# Shaping a minibinder against ribosome-binding factor A

A phenylalanine juts from a strand of ribosome-binding factor A from Clostridium novyi, offering a binder an aromatic ring to gather around. The site also takes in a methionine on another strand, a helix bearing charged side chains and a helix rich in leucine.

Target sequence: MARYRLGRINEEVKKEISNIIRDDIHDPRLTGMVSVTRVEVTNDLRYAKVFISIFGSDESKTETLEALKSSAGFIRREVGHRVKLRYTPEILLELDESIEHGMHINDLLSNLKEKKRNDNR

Starting binder, 84 residues: GEEARRTIRLTLSLLREARRLGRQAPAELDEAFEYFDIAFVAAAAAHALAPEGEKERVQRDLQRELKSTFRELKRLKREARANQ

Here is the predicted structure of the unmutated complex.
């Protein structure tokens, strides 16, 4: 029971944080392309570890990470408005280094192919 | 080498699919962004795999394609909201 709810929470928070970063952060230091690759909300809802990947020059990656970190309070506030949780977690941003260490793109494609196959019945 | 080139081709194919879905209907925009997110991961992998002398060119070329596709998907999303 709790595992199913947490997995749903993780996906919903991931979706909304992705939308917030795409649409609502206007910091001029946000110069790199950003993807939220995974969200892990703790069982007590105190923290959401938000794994991000940044594509761009090294300078652009640094600027973008700084912009996102300084926006963590704003992101938390928007999550509280958009996601119905009994407690709004604090946002902990982390770089997703798994891409640079051989992340399995096939796993991501397999998940998407399963979704597409079900839709194309 | 060859793995980098294969991963570049995959990136471009995923971006093409993202654009196709986004242009098809507003209901497909969530799926279009899913294809974009995978293309993003593939682009980062292609850059990591590229030979040292090619990394800057690969980054520049893929970043251009990512930015172009992202701008289109965001425009389509804004238009879908405005027509609601």
């Amino acid at each position: 029971m709790a595992r199913y709810r947490l997995g749903r929470i993780n996906e919903e928070v991931k979706k909304e944080i992705s939308n917030i970063i795409r649409d609502d952060i206007h910091d001029p230091r946000l110069t790199g392309m950003v993807s939220v690759t995974r969200v892990e909300v703790t069982n007590d809802l105190r923290y959401a570890k938000v794994f991000i990947s940044i594509f761009g020059s090294d300078e652009s990656k640094t600027e973008t990470l700084e912009a996102l970190k300084s926006s963590a309070g704003f992101i938390r506030r928007e999550v509280g408005h958009r996601v119905k949780l009994r407690y709004t977690p604090e946002i902990l941003l982390e770089l997703d280094e798994s891409i640079e260490h051989g992340m399995h793109i096939n796993d991501l494609l397999s998940n998407l192919k399963e979704k597409k196959r079900n839709d194309n019945r | 080498g060859e793995e980098a080139r294969r991963t570049i081709r995959l990136t471009l194919s995923l971006l093409r699919e993202a654009r196709r879905l986004g242009r098809q209907a507003p209901a497909e925009l969530d799926e279009a962004f899913e294809y974009f997110d995978i293309a993003f991961v593939a682009a980062a992998a292609a850059h990591a795999l590229a030979p040292e002398g090619e990394k800057e060119r690969v980054q520049r070329d893929l970043q251009r394609e990512l930015k172009s596709t992202f701008r289109e998907l965001k425009r389509l999303k804004r238009e879908a909201r405005a027509n609601q």

Every structure and every change in binding described here is a computed prediction, not a measurement. Each variant mutates the incumbent, meaning the best binder so far, and its mutations are carried forward only if it comes out ahead.

## L10F

Q: L10, on the binder's first helix, rests against target L109. What does a larger, aromatic side chain do here?

A: Predicted affinity is about unchanged. F10 reaches target I105 as well, but binder I38 loses its contact with L109, so gain and loss may cancel.

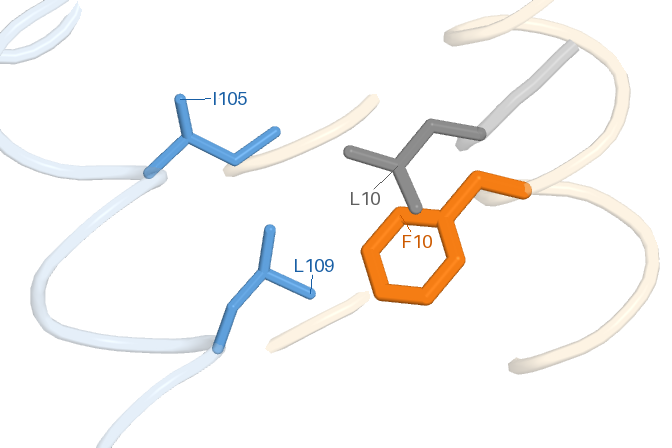
L10F beside target I105 and L109, with the old side chain gray, the new one orange and target residues blue. These views use one predicted model apiece and draw its polar contacts as dashes; the text goes by what most predictions agree on, which may be fewer bonds.

## D37K

Q: D37, on the binder's second helix, forms a salt bridge with target R22. What follows from reversing its charge?

A: The variant comes out behind in the prediction and cannot be placed reliably on the target. Lysine probably turns attraction to the arginine into repulsion.

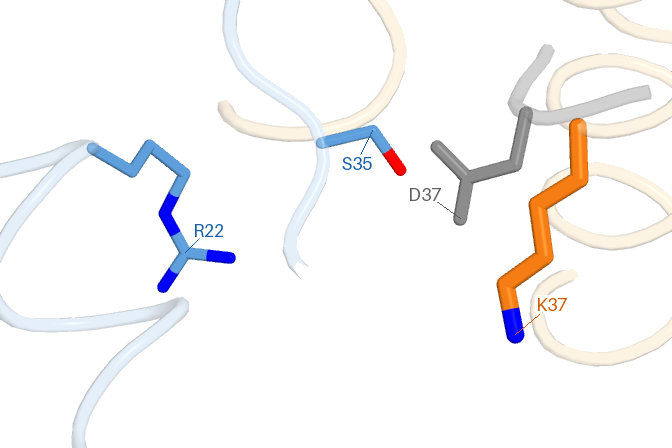
D37K with target R22 and S35.

## F40Y, K77Y and R81A

Q: Binder F40 lies across target strand residues M33 to S35 and S53 to F55. On the third helix, K77 and R81 form salt bridges with target D23, and K77 hydrogen-bonds to target N19. How do two tyrosines and an alanine compare?

A: They are expected to reduce affinity, and the binding geometry becomes uncertain. Burying a hydroxyl could be costly, as could removing the salt bridges, but the effects cannot be separated.

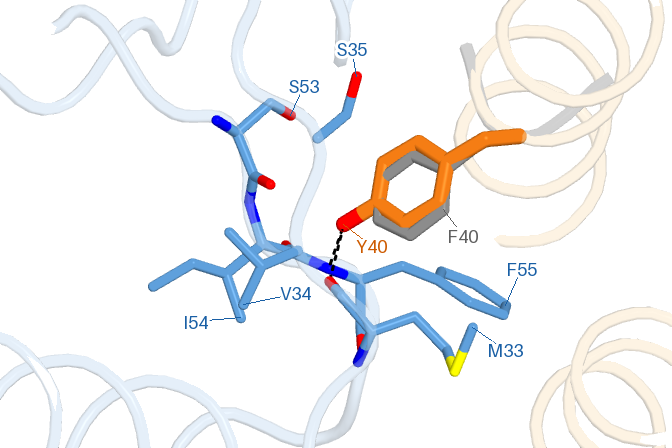
F40Y among target M33, V34, S35, S53, I54 and F55.

## I38E, L66V and K67V

Q: Binder I38 nestles among target L108, L109 and L112, while L66 touches target F55 and K67 touches target M33. What if they become glutamate and two valines?

A: This combination falls behind in the prediction, with no dependable model of the complex. A charge among leucines is a plausible cause, though the valines also have shorter reach and suit a helix less well.

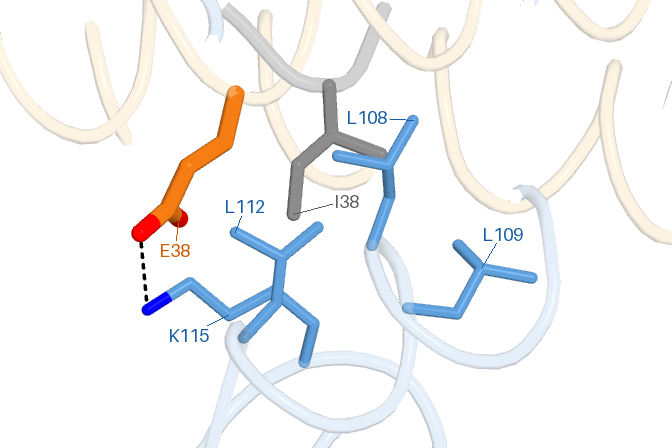
I38E with target L108, L109, L112 and K115.

## F33Y, F36Y and Q59I

Q: Binder F33 leans on target R22, F36 on target M33, and Q59 on target F55 and G56. Do two added hydroxyls and an isoleucine matter?

A: The prediction is roughly a tie. Y33 and I59 keep the same partners, Y36 only grazes M33, and binder Q63 gains a hydrogen bond to the F55 backbone. Position 59 apparently can do without its amide.

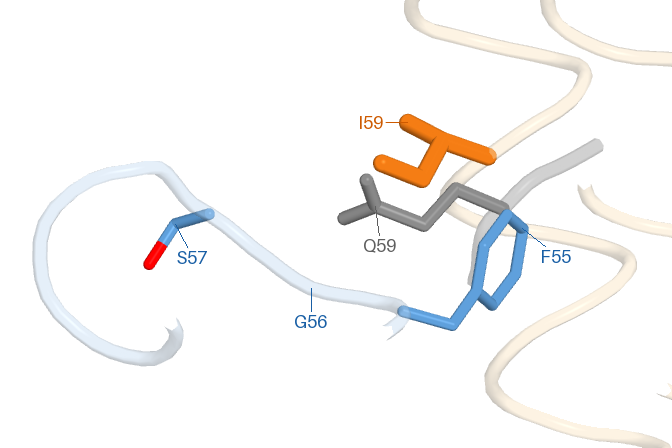
Q59I beside target F55, G56 and S57.

## A44V

Q: A44, on the binder's second helix, only just reaches target F55. What difference do two more methyl groups make?

A: A44V is expected to enhance affinity greatly, and the variant becomes the incumbent. Valine presses against target F55, I99 and E100, probably filling a gap between strand and helix that alanine leaves open. Elsewhere, binder L66 picks up target M33, and binder K77 comes near the like charge of target R22.

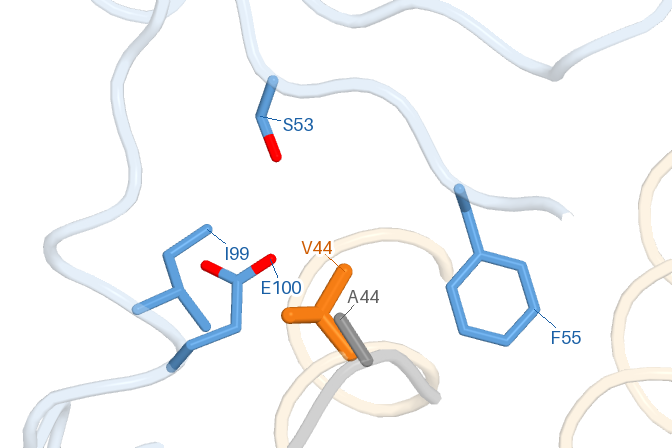
A44V with target S53, F55, I99 and E100.

## T7V, L62W and K67H

Q: Binder T7 brushes target I105, L62 sits against target F55, and K67 touches target M33 while hydrogen-bonding to the backbone of target T31. How do valine, tryptophan and histidine fare?

A: Together they come out behind in the prediction. V7 has no lasting contact, and H67 keeps M33 but lacks the hydrogen bond. W62 stays on F55 while binder A43 loses it, suggesting that tryptophan may crowd the ring's surroundings.

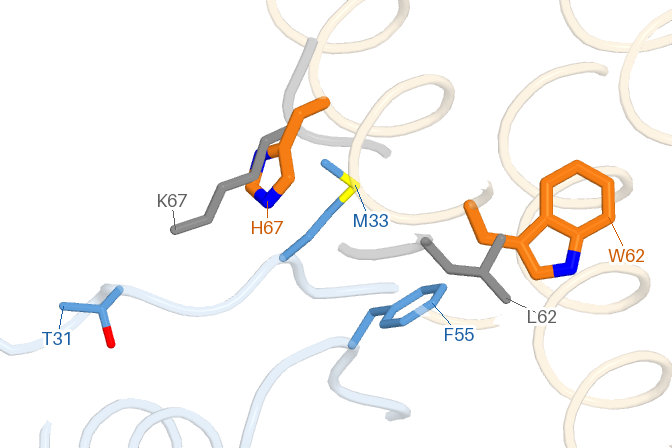
K67H and L62W with target T31, M33 and F55.

## R6S, I38W and A42V

Q: In the incumbent, R6 has no stable target partner, I38 meets target L112, and A42 skims target I105. What comes of shrinking the first and enlarging the others?

A: Expected affinity stays about level. S6 remains unengaged, W38 lies against target L112 and K115, and V42 grazes target L109 and L112. Binder Y35 loses L112, so the added bulk seems merely to redistribute the packing.

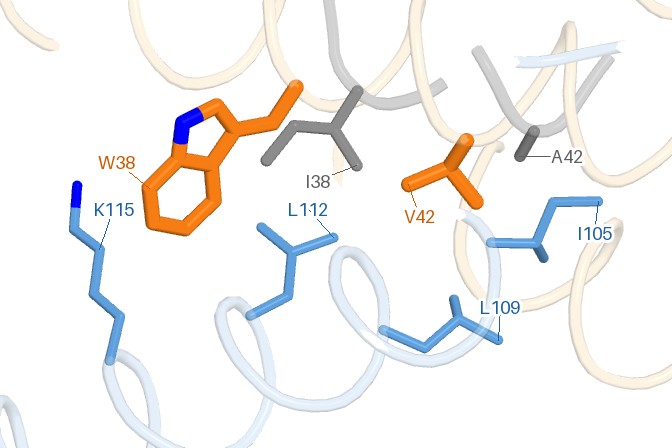
I38W and A42V with target I105, L109, L112 and K115.

## T7W

Q: Binder T7 makes only glancing contact with target I105. What happens with tryptophan in its place?

A: The variant is neither ahead nor behind in the prediction. W7 does settle onto target I105 and L109, and the contacts do not explain why this brings no benefit.

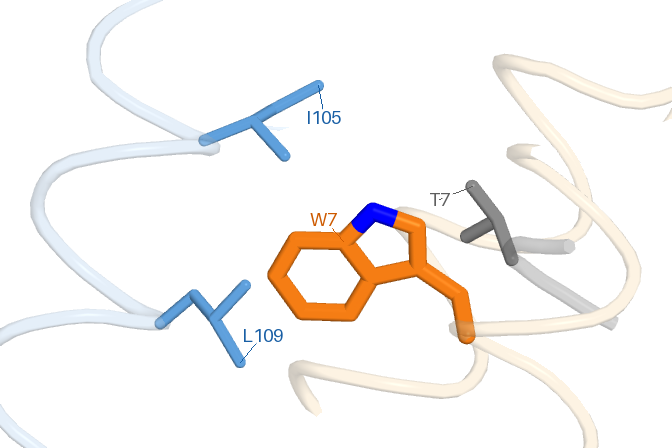
T7W beside target I105 and L109.

## L10F, Q59D and K77Q

Q: Binder L10 touches target L109, Q59 lies against target F55 and G56, and K77 pairs with target D23 near R22. What is the effect of phenylalanine, aspartate and glutamine here?

A: They are expected to reduce affinity sharply. F10 again adds target I105, but D59 scarcely reaches F55, Q77 gives up the salt bridge, and binder H47 loses F55. Since L10F alone makes little difference in the starting design, suspicion falls on the other two mutations.

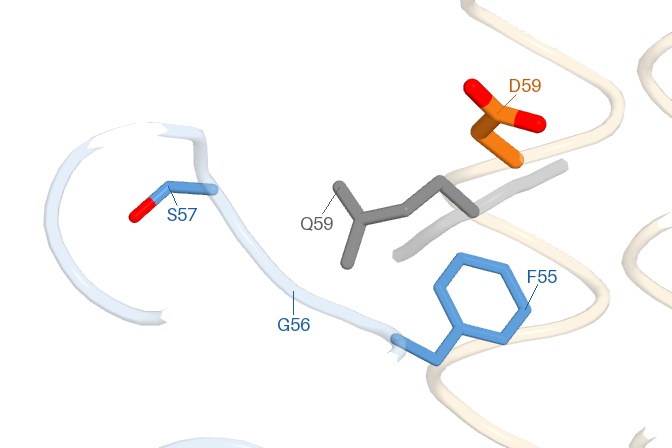
Q59D beside target F55, G56 and S57.

## Y35R and Q63M

Q: Binder Y35 rests on target L112, and Q63 touches target F55 while hydrogen-bonding to the backbone of target T31. How do arginine and methionine compare?

A: The pair comes out ahead in the prediction and joins A44V in the incumbent. The binder repositions, leaving R35 without a steady partner and M63 against target G32, M33 and F55. Flexible, nonpolar methionine plausibly suits this greasy patch, although neither mutation is tested alone.

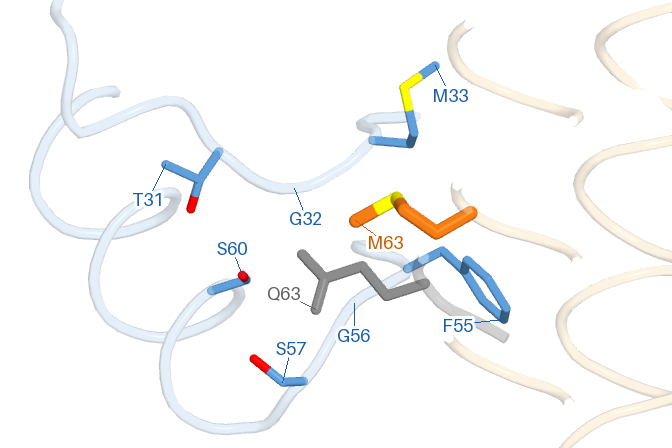
Q63M with target T31, G32, M33 and F55 among its neighbours.

## L49S and K67M

Q: Binder L49 contacts target I105, and K67 still meets target M33 and the T31 backbone. Does it matter if they become serine and methionine?

A: Modelled affinity hardly moves. S49 lets go of the target, M67 keeps M33 without the hydrogen bond, and binder A48 gains target E100. The lost contacts appear dispensable, or else compensated.

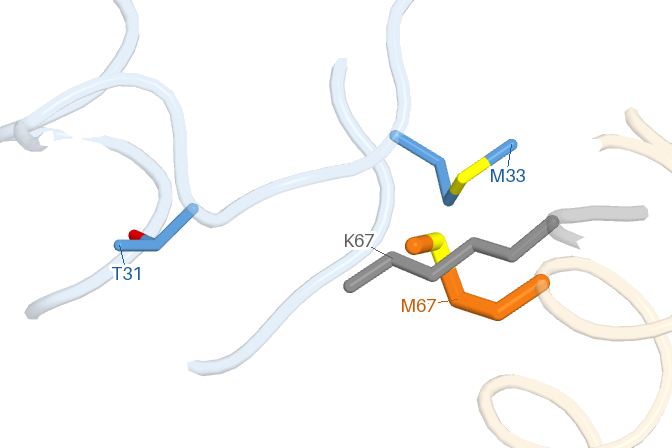
K67M with target T31 and M33.

## H47I

Q: H47, on the binder's second helix, lies against target F55. What does exchanging its ring for a branched hydrocarbon do?

A: The prediction puts this variant far behind and yields no trustworthy placement. In this incumbent, the flat, polar histidine may fit beside F55 in a way that isoleucine cannot copy.

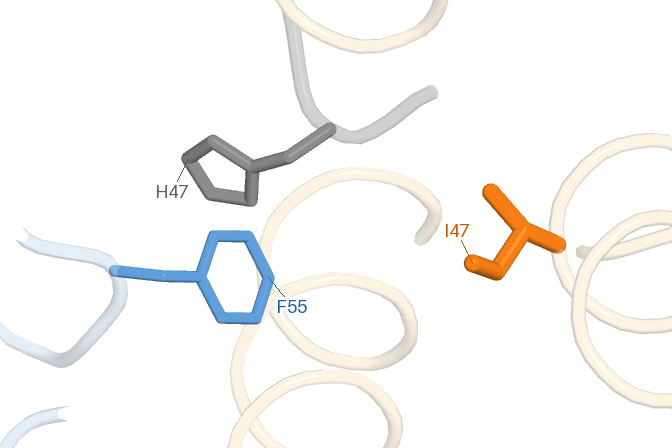
H47I beside target F55, with the variant laid onto the earlier design's pose.

## A43G and R81Y

Q: Binder A43 sets its methyl group against target F55, while R81 now only brushes target D23. What do glycine and tyrosine bring?

A: Reduced affinity is expected. G43 hardly meets F55, and Y81 finds no regular partner. The binder shifts, its L10, L14 and E34 gaining target L109, L112 and K115 respectively, while its L66 loses target M33. Glycine may cost both packing and helix stability, though R81Y could contribute.

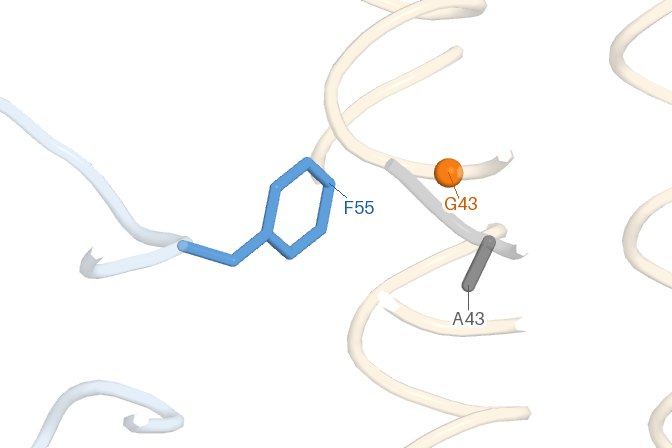
A43G beside target F55.

## A43L and K74R

Q: Binder A43 touches target F55, and K74 hydrogen-bonds to the backbone of target R22. What if both side chains grow?

A: The variant comes out far behind in the prediction. Both new residues keep those contacts, but the binder moves: its F36, L62 and M63 lose target M33, F55 and G32 respectively, while its L10 and E34 gain target L109 and K115. Leucine may wedge the surfaces apart, although arginine cannot be ruled out.

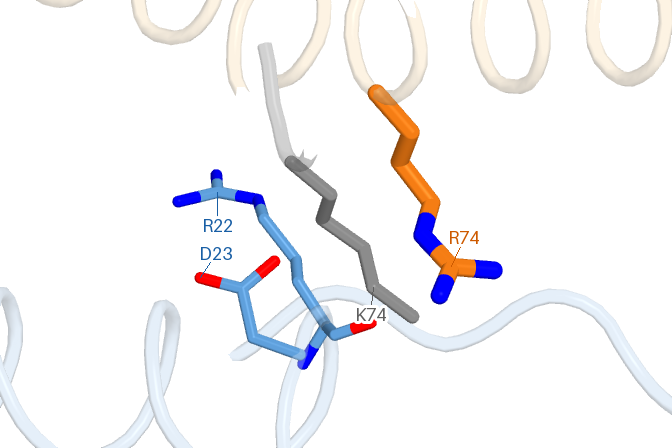
K74R with target R22 and D23.

## R35Y, F40I and A45R

Q: Binder R35 has no settled contact, F40 spans the target strands carrying M33 and F55, and A45 grazes target I99. How do tyrosine, isoleucine and arginine fare?

A: They are expected to enhance affinity, and all three are kept. In a shifted pose, Y35 regains target L112, I40 covers only target M33, V34 and S35, and R45 runs along target E100, H101, G102 and I105, hydrogen-bonding to the E100 backbone. Binder E31 gains a salt bridge with target K116, and binder E34 meets L112, while binder H47, M63 and K67 lose target F55, G32 and M33 respectively. Closer contact along the target's helix may outweigh the losses on its strands, but no single mutation can be credited.

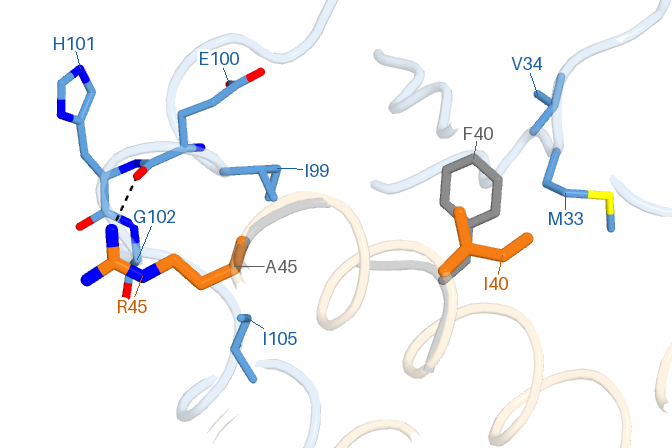
F40I and A45R with target M33, V34, I99 to G102 and I105, the earlier binder laid onto the variant's pose.

## What this target wants from a binder

The best design overall carries F40I, A44V, A45R and Q63M, with tyrosine restored at position 35. It comes out far ahead of the start in the prediction, and its interface is modelled with confidence.

Final sequence: GEEARRTIRLTLSLLREARRLGRQAPAELDEAFEYFDIAIVAAVRAHALAPEGEKERVQRDLMRELKSTFRELKRLKREARANQ

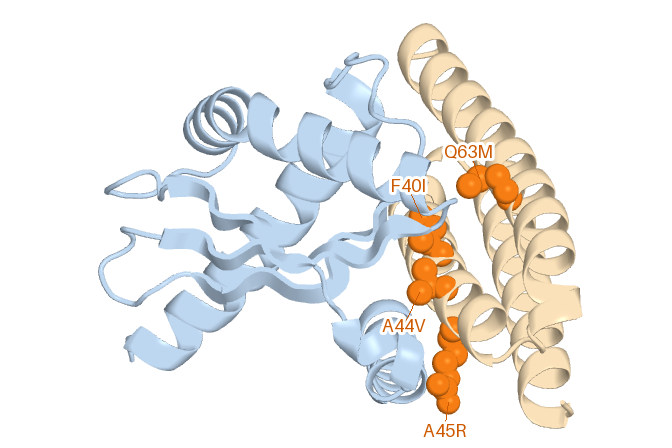
The whole final complex, with the target pale blue, the binder pale orange and side chains that differ from the start as orange spheres.

The predictions favor a snug, largely nonpolar cradle for target F55 and M33, built from binder positions 40, 43, 44, 62, 63 and 66. Valine at 44 has the clearest support. Methionine at 63, alanine at 43 and isoleucine or phenylalanine at 40 also appear suitable, on the evidence of combined mutations.

Along the target's leucine-rich helix and the loop before it, the favored design offers hydrophobic side chains at binder 38 and 41 and a long hydrogen-bond donor at 45. At the charged helix, the predictions favor an acid at binder 37 for target R22, and probably lysine at 77 for target D23.

They disfavor lysine at binder 37, and isoleucine at 47 while that position meets F55. More tentatively, they argue against acids at 38 or 59, tyrosine at 40, glycine or leucine at 43 and tryptophan at 62. Extra aromatic bulk at 7 or 10 adds contacts without a predicted gain in affinity.